Target: the lead, cadmium, zinc and mercury transporting ATPase (copper-translocating P-type ATPase) of Lactobacillales, possibly a single domain: MAVFGDLFGKKAQKAEVENGLQKVTVTVDGGYKPETIQLAKGVPAEITFDRKDPSGCLAQVKFKAFDILEDLPLGEKTTIRFTPNQAGKFDYSCGMEMIYGHYTVK

Starting binder, a nanobody numbered sequentially along its chain: EVQLVESGGGLVQPGGSLRLSCAASGRTFALAVMAWFRQAPGQEREFVAGINLISRKTLYADSVRGRFTNSRDNSKNTLYLQMNSLRAEDTAVYYCAAGETSSFRGIPRPEQYDYWGQGTLVTVSS

The predicted pose of the binder on its target:
Amino acid sequence: MAVFGDLFGKKAQKAEVENGLQKVTVTVDGGYKPETIQLAKGVPAEITFDRKDPSGCLAQVKFKAFDILEDLPLGEKTTIRFTPNQAGKFDYSCGMEMIYGHYTVK
Amino acid sequence: EVQLVESGGGLVQPGGSLRLSCAASGRTFALAVMAWFRQAPGQEREFVAGINLISRKTLYADSVRGRFTNSRDNSKNTLYLQMNSLRAEDTAVYYCAAGETSSFRGIPRPEQYDYWGQGTLVTVSS
């Protein structure tokens, strides 16, 4: 009877849209939390990574679709910007492409 | 969306100085990067100087490091390029470019920028 409870714990978190920007914070701790974020198409996105995990794999974040590779200093928040102009489902990863996060664009 | 208008080009002697301006208008809140490129006759556009508007980090091509300085006037959405110790090889059309994507891998390439100005000619000649 509890099978559906797990689905709510993993719902995509919508970025908050204000003043023509959409913002979301992703905690980097054993992976990306939330693992999936939802972005609005055509709105500049600010994604802030709050790195708490000392693992070397998680020291960088990579968005291949935008040619982004950014260092994530431990214990610091790092913000990237891009405008998602294509609807769909997309991945991003750590620098070594071993741990993945996801974003959808609608 | 975003319009970029360059100004400040002209004729200057070797060793002289010029300051280029790039005025941005429109959806400027969407910009994450701004840069100067230049193009000499018969050559491809080359990166000169850039700024990440989010991190405020600057980047300069090796050929201009120490001679050119980017700066920005936030109140007027204007990017400046102060060019000192000018040389004949600095002769080119200078273009302002802007984009909505932060953090590029490697040396910035023209294809990574979403918006371009018309260019302003700088001629360094005696």

Every structure and binding effect here is a computed prediction, plausible but not measured.

## Position 30

How would replacing the binder's alanine 30 with tyrosine change its engagement with the target? It is predicted to weaken engagement greatly. Ala30, in the CDR1 loop, makes a backbone hydrogen bond to target Arg81. With tyrosine the binder has no reliable placement, perhaps because the ring needs more room. The starting design remains the baseline.

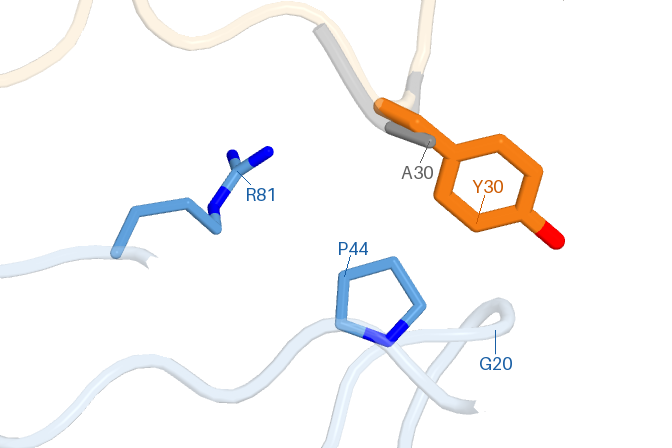
Alanine 30 to tyrosine near target Gly20, Pro44 and Arg81, with the old side chain gray, the new one orange and target residues blue. Dashes in these pictures mark polar contacts in a single prediction; some don't hold up in repeat predictions, and the text doesn't count them.

## Positions 29 and 112

Judge the variant with phenylalanine 29 to tyrosine and glutamine 112 to phenylalanine: does binding drop? No, predicted binding climbs. In CDR1, Tyr29 keeps the packing against target Gly20 and Pro44 and the backbone hydrogen bond to Arg81, but loses Leu21. In CDR3, Phe112 grazes target Phe66 and Asp67, where glutamine brushed only Asp67. These small shifts do not explain the gain or show which replacement supplies it. Both enter the baseline.

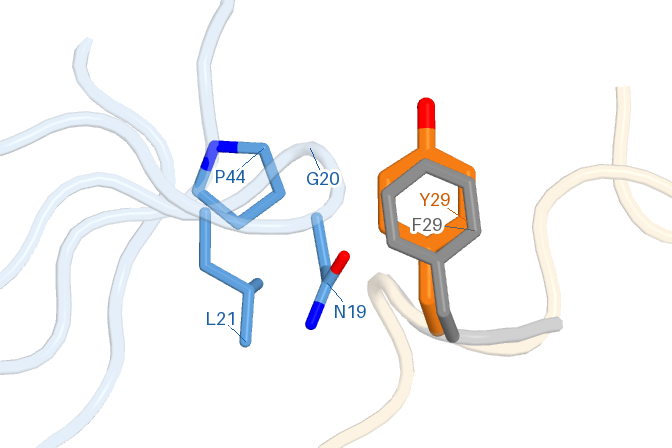
Phenylalanine 29 to tyrosine, with target Asn19, Gly20, Leu21 and Pro44.

## Positions 29 and 101

Is the binder worse than the baseline after tyrosine 29 to phenylalanine and threonine 101 to isoleucine? Yes, it is predicted to bind far worse. Tyr29 rests against target Gly20 and Pro44, and Thr101 of CDR3 against target Ile68. Each replacement removes a hydroxyl, but the variant has no dependable bound structure to show which matters.

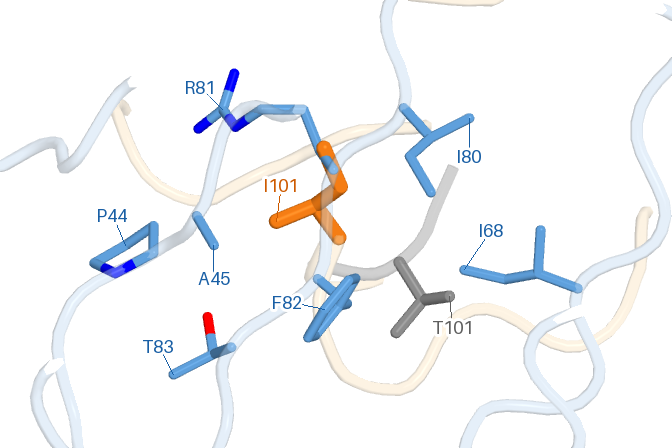
Threonine 101 to isoleucine, overlaid on the earlier pose, near target Ile68, Arg81 and Phe82.

## Positions 102 and 103

Would serine 102 to glycine and serine 103 to alanine compromise the binder's hold? Yes, a severe loss is predicted. Ser102 in CDR3 lies against target Arg81 and hydrogen bonds twice to its backbone, while Ser103 skims target Asp67 and Glu70. The variant finds no convincing fit, possibly because it loses both hydroxyls and glycine loosens the loop.

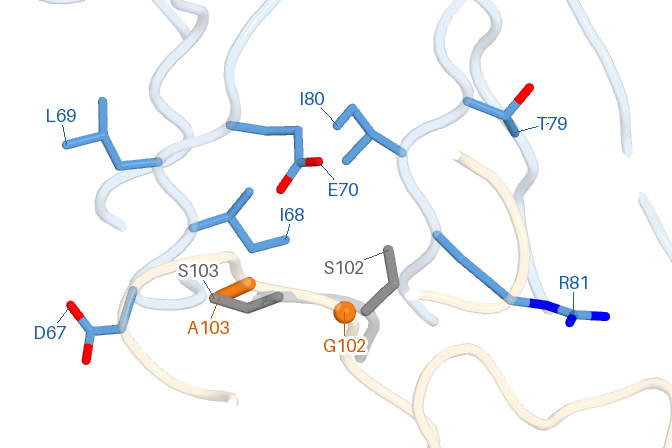
Serine 102 to glycine and serine 103 to alanine, with target Asp67, Glu70 and Arg81.

## Position 100

How does glutamate 100 to serine rate as a modification? Very harmful to predicted binding. Glu100 in CDR3 hydrogen bonds to target Thr83. Serine may be too short to reach it, and the binder's position becomes uncertain.

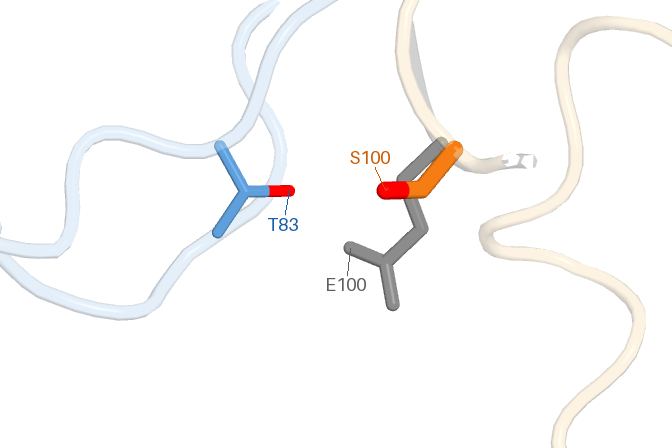
Glutamate 100 to serine, beside target Thr83.

## Positions 31 and 102

Are leucine 31 to methionine and serine 102 to aspartate worth making? Probably not; binding is predicted to fall sharply. Leu31 in CDR1 only brushes target Arg81, whereas Ser102 bonds to its backbone. No reliable complex emerges. Aspartate might seem a good partner for arginine, but its charge may sit poorly against the backbone; methionine could also contribute.

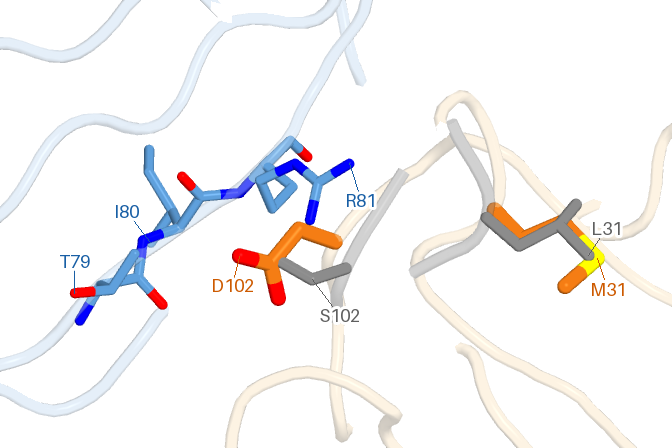
Serine 102 to aspartate and leucine 31 to methionine, overlaid on the earlier pose, with target Thr79, Ile80 and Arg81.

## Position 57

How would lysine 57 to arginine change the binder's engagement? It leaves predicted engagement about the same. This CDR2 replacement preserves the positive charge, and neither side chain makes lasting contact with the target. The baseline keeps lysine.

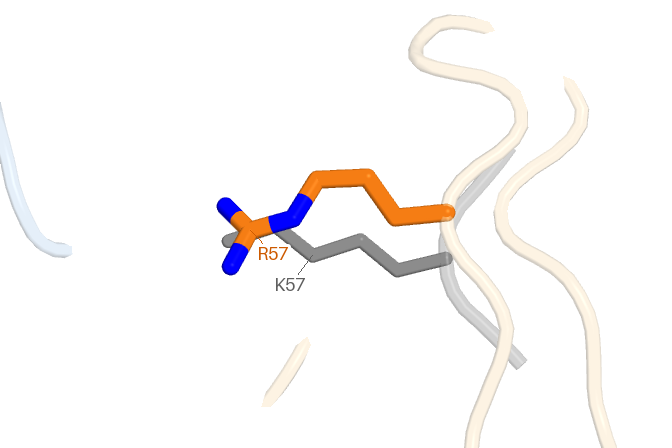
Lysine 57 to arginine, with no target residue close enough to draw.

## Position 102

Judge the serine 102 to isoleucine variant: does binding drop? Yes, predicted binding drops steeply. Serine's close fit against target Arg81 gives way to an uncertain placement. A branched hydrocarbon has no hydroxyl to offer and may crowd the paired backbones. This single replacement shows that position 102 is sensitive on its own.

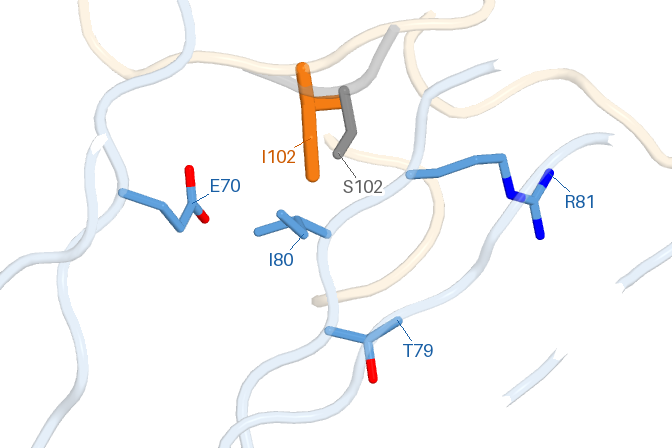
Serine 102 to isoleucine, with target Glu70, Thr79, Ile80 and Arg81.

## Positions 31 and 103

Is the binder worse after leucine 31 to phenylalanine and serine 103 to lysine? Yes, it is expected to bind much worse. Phe31 makes a backbone hydrogen bond to target Arg81, which leucine only brushed, and binder Ala30 gains contacts with target Pro44 and Arg81. Lys103, like serine, touches the target only lightly. However, binder Arg109 loses its salt bridge to target Asp67, perhaps disturbed by the added positive charge.

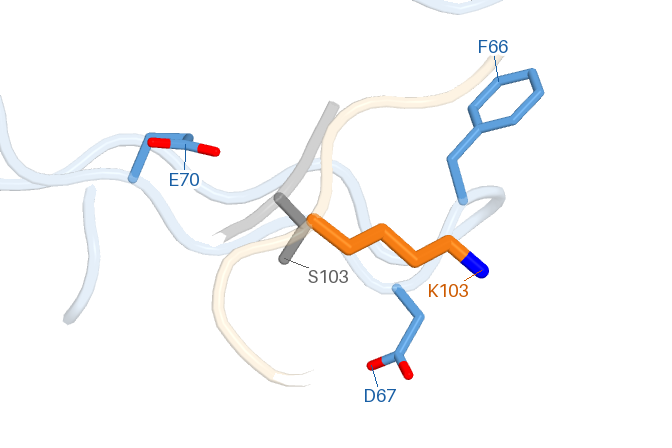
Serine 103 to lysine, with target Phe66, Asp67 and Glu70.

## Positions 29 and 112 again

Would tyrosine 29 to phenylalanine and phenylalanine 112 to arginine compromise the hold? Yes, the predicted hold weakens. Phe29 keeps tyrosine's contacts. Arg112 turns a glancing touch into hydrogen bonds to the backbone of target Phe66 and Asp67, plus a salt bridge with Asp67. These favorable-looking contacts do not explain the decline.

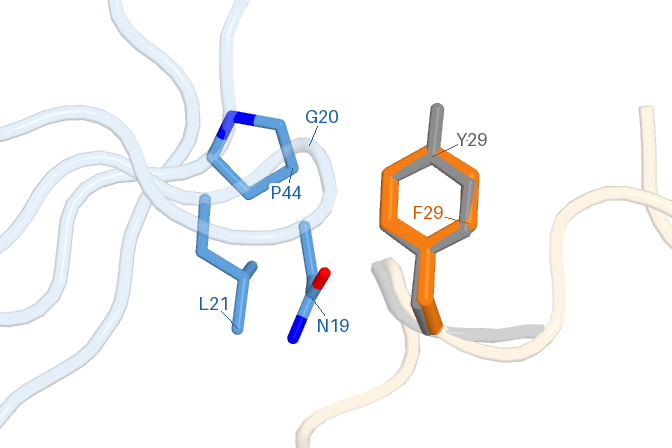
Tyrosine 29 to phenylalanine, with target Asn19, Gly20, Leu21 and Pro44.

## Positions 54 and 101

How do isoleucine 54 to leucine and threonine 101 to glycine rate? Very harmful, the prediction suggests. Ile54 in CDR2 nestles against target Thr79 and Arg81, and Thr101 against target Ile68. The variant cannot be placed with confidence. Leucine shifts the branching and glycine removes a side chain, so either could spoil the packing.

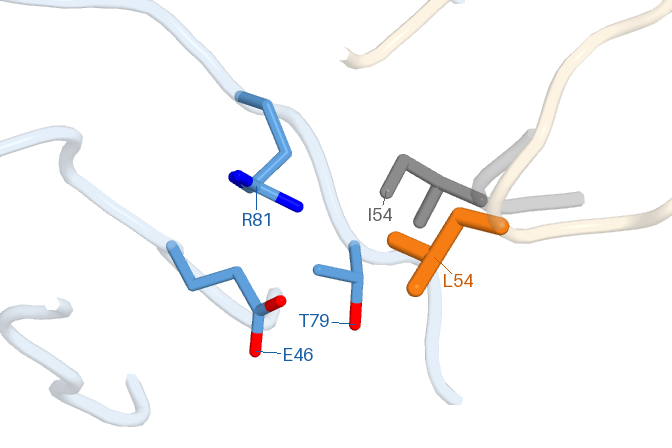
Isoleucine 54 to leucine, overlaid on the earlier pose, with target Glu46, Thr79 and Arg81.

## Position 27

Is arginine 27 to glycine worth making? Probably not; a large fall in binding is predicted. Arg27 only grazes target Gly42 and Pro44, yet without it no clear binding arrangement appears. Such faint contacts do not account for the loss, though arginine may help shape CDR1.

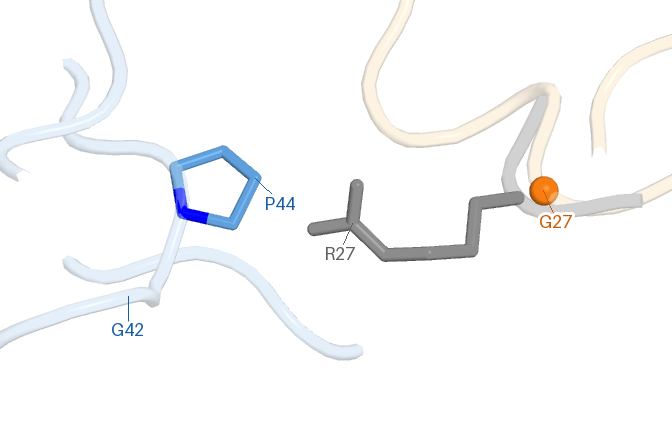
Arginine 27 to glycine, with target Gly42 and Pro44.

## Positions 30 and 104

How would alanine 30 to isoleucine and phenylalanine 104 to tryptophan change engagement? They are predicted to weaken it. Ile30 presses against target Pro44 and makes a backbone hydrogen bond to Arg81, both of which alanine only skims in this baseline. In CDR3, Trp104 loses phenylalanine's faint contact with target Glu70. Extra bulk at either position could be responsible.

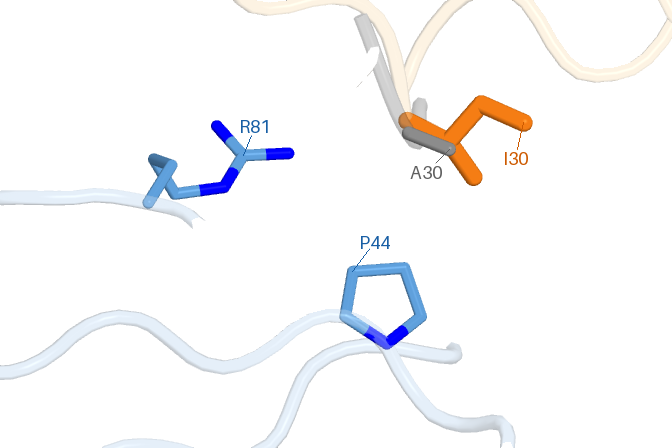
Alanine 30 to isoleucine, with target Pro44 and Arg81.

## Threonine at position 100

Judge the glutamate 100 to threonine variant: does binding drop? Yes, computed binding drops greatly. The hydrogen bond to target Thr83 disappears, leaving only light touches on target Arg81, Phe82 and Thr83. Like serine, threonine is polar but probably lacks the reach.

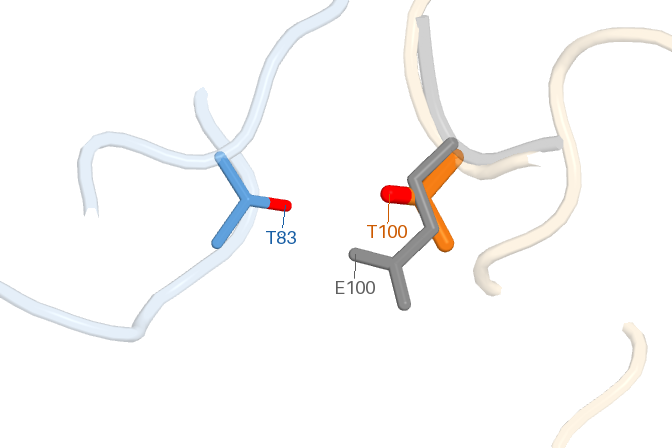
Glutamate 100 to threonine, beside target Thr83.

## Positions 27 and 31

Is the binder worse after arginine 27 to valine and leucine 31 to arginine? Yes, it is predicted to bind far worse. Both original residues meet the target only lightly, Arg27 at Gly42 and Pro44, and Leu31 at Arg81. The variant has no trustworthy placement, so a disturbance of CDR1 from the relocated charge is only a guess.

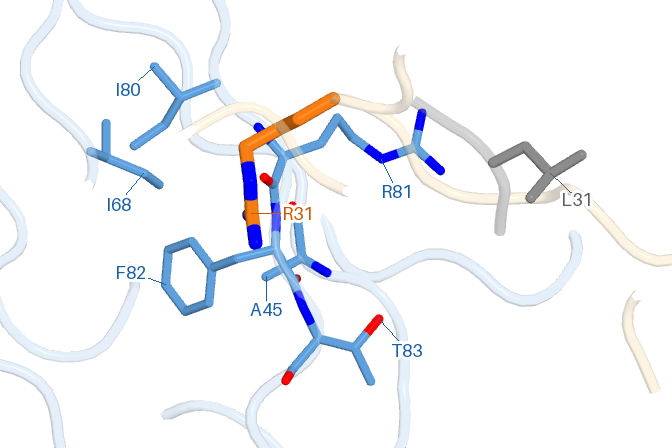
Leucine 31 to arginine, overlaid on the earlier pose, near target Arg81, Phe82 and Thr83.

## Histidine at position 100

Would glutamate 100 to histidine compromise the hold? Yes, severely, according to the prediction. Where glutamate bonded to target Thr83, histidine leaves the complex ill defined. Together with serine and threonine, it suggests that this position needs glutamate's length, shape or charge as well as polarity.

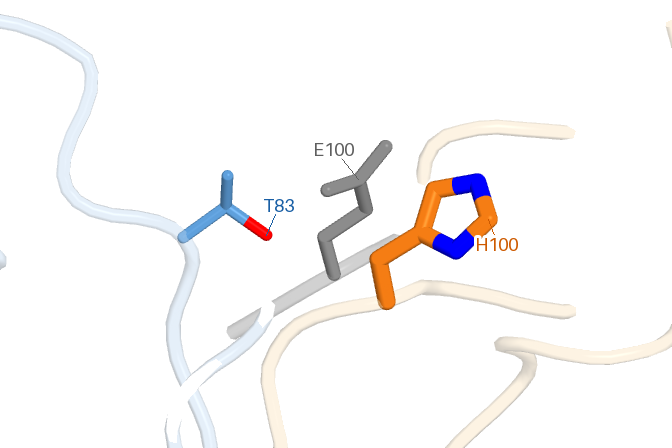
Glutamate 100 to histidine, beside target Thr83.

## Position 30 again

How does alanine 30 to tyrosine rate now that the baseline carries Tyr29 and Phe112? Again very harmful to predicted binding. Alanine's light touches become packing against target Leu21 and Pro44 and a backbone hydrogen bond to Arg81, and binder Tyr29 reaches target Asn19. But binder Glu100 loses its bond to target Thr83, suggesting that bulk here shifts the binder at a cost elsewhere.

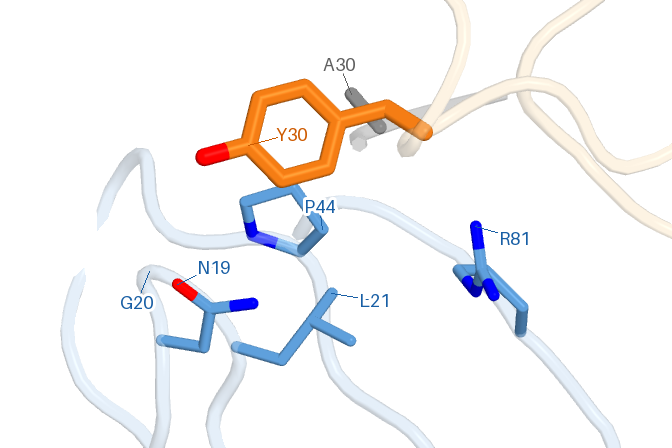
Alanine 30 to tyrosine, with target Asn19, Leu21, Pro44 and Arg81.

## Position 104

Is phenylalanine 104 to glutamate worth making? Probably, yes: a gain in binding is predicted. Phenylalanine grazes target Glu70, while glutamate has no stable target partner, so contacts do not explain the gain. A polar side chain may simply suit this part of the loop. Glu104 joins the baseline.

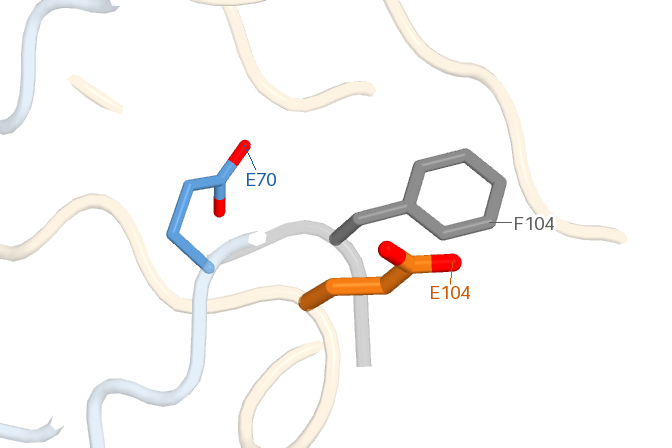
Phenylalanine 104 to glutamate, near target Glu70.

## Positions 56 and 57

How would arginine 56 to glycine and lysine 57 to arginine change engagement? They are predicted to strengthen it. Position 56 in CDR2 has no lasting target contact before or after, and Arg57 loses lysine's faint touch on target Glu70 in this baseline. Elsewhere, binder Glu100 gains packing against target Thr83, so the effect may be indirect. Arg57 alone was neutral, which points toward Gly56, although that was on an earlier baseline. Both are kept.

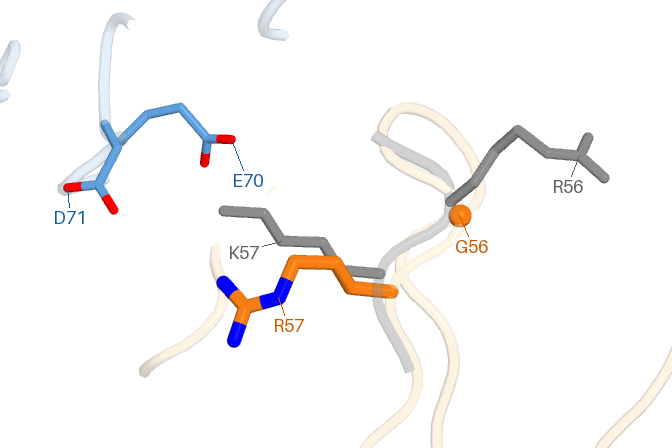
Lysine 57 to arginine and arginine 56 to glycine, with target Glu70 and Asp71.

## What this target wants

The best design carries Tyr29, Gly56, Arg57, Glu104 and Phe112. It has a confidently modelled interface and is predicted to bind far better than the start.

Final sequence: EVQLVESGGGLVQPGGSLRLSCAASGRTYALAVMAWFRQAPGQEREFVAGINLISGRTLYADSVRGRFTNSRDNSKNTLYLQMNSLRAEDTAVYYCAAGETSSERGIPRPEFYDYWGQGTLVTVSS

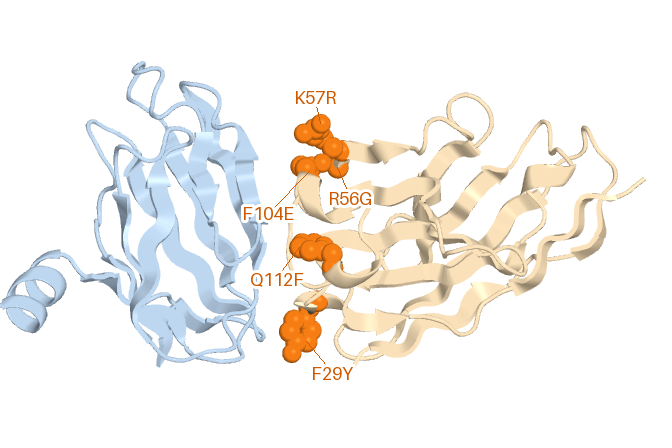
The final complex, with the target pale blue, the binder pale orange and side chains that differ from the start as orange spheres.

The predictions favor a binder gathered around target Arg81. Binder Ser102 pairs with its backbone and appears to need a small hydroxyl side chain, while the nonpolar Ala32 and Ile54 pack against the same arginine. An aromatic ring at binder position 29 covers target Gly20, Leu21 and Pro44.

Around this core, they favor keeping binder Glu100 to reach target Thr83, Thr101 against target Phe66 and Ile68, and Ser103 and Arg109 to meet the backbone and charge of target Asp67. Outside it, they favor Gly56 with Arg57, Phe112 together with Tyr29, and Glu104, even though that glutamate ends up near the like charge of target Glu70.

The predictions argue against bulk at binder position 30 and against replacing Arg27, Glu100 or Ser102. They also discourage adding contacts at the expense of the bonds to target Thr83 or Asp67.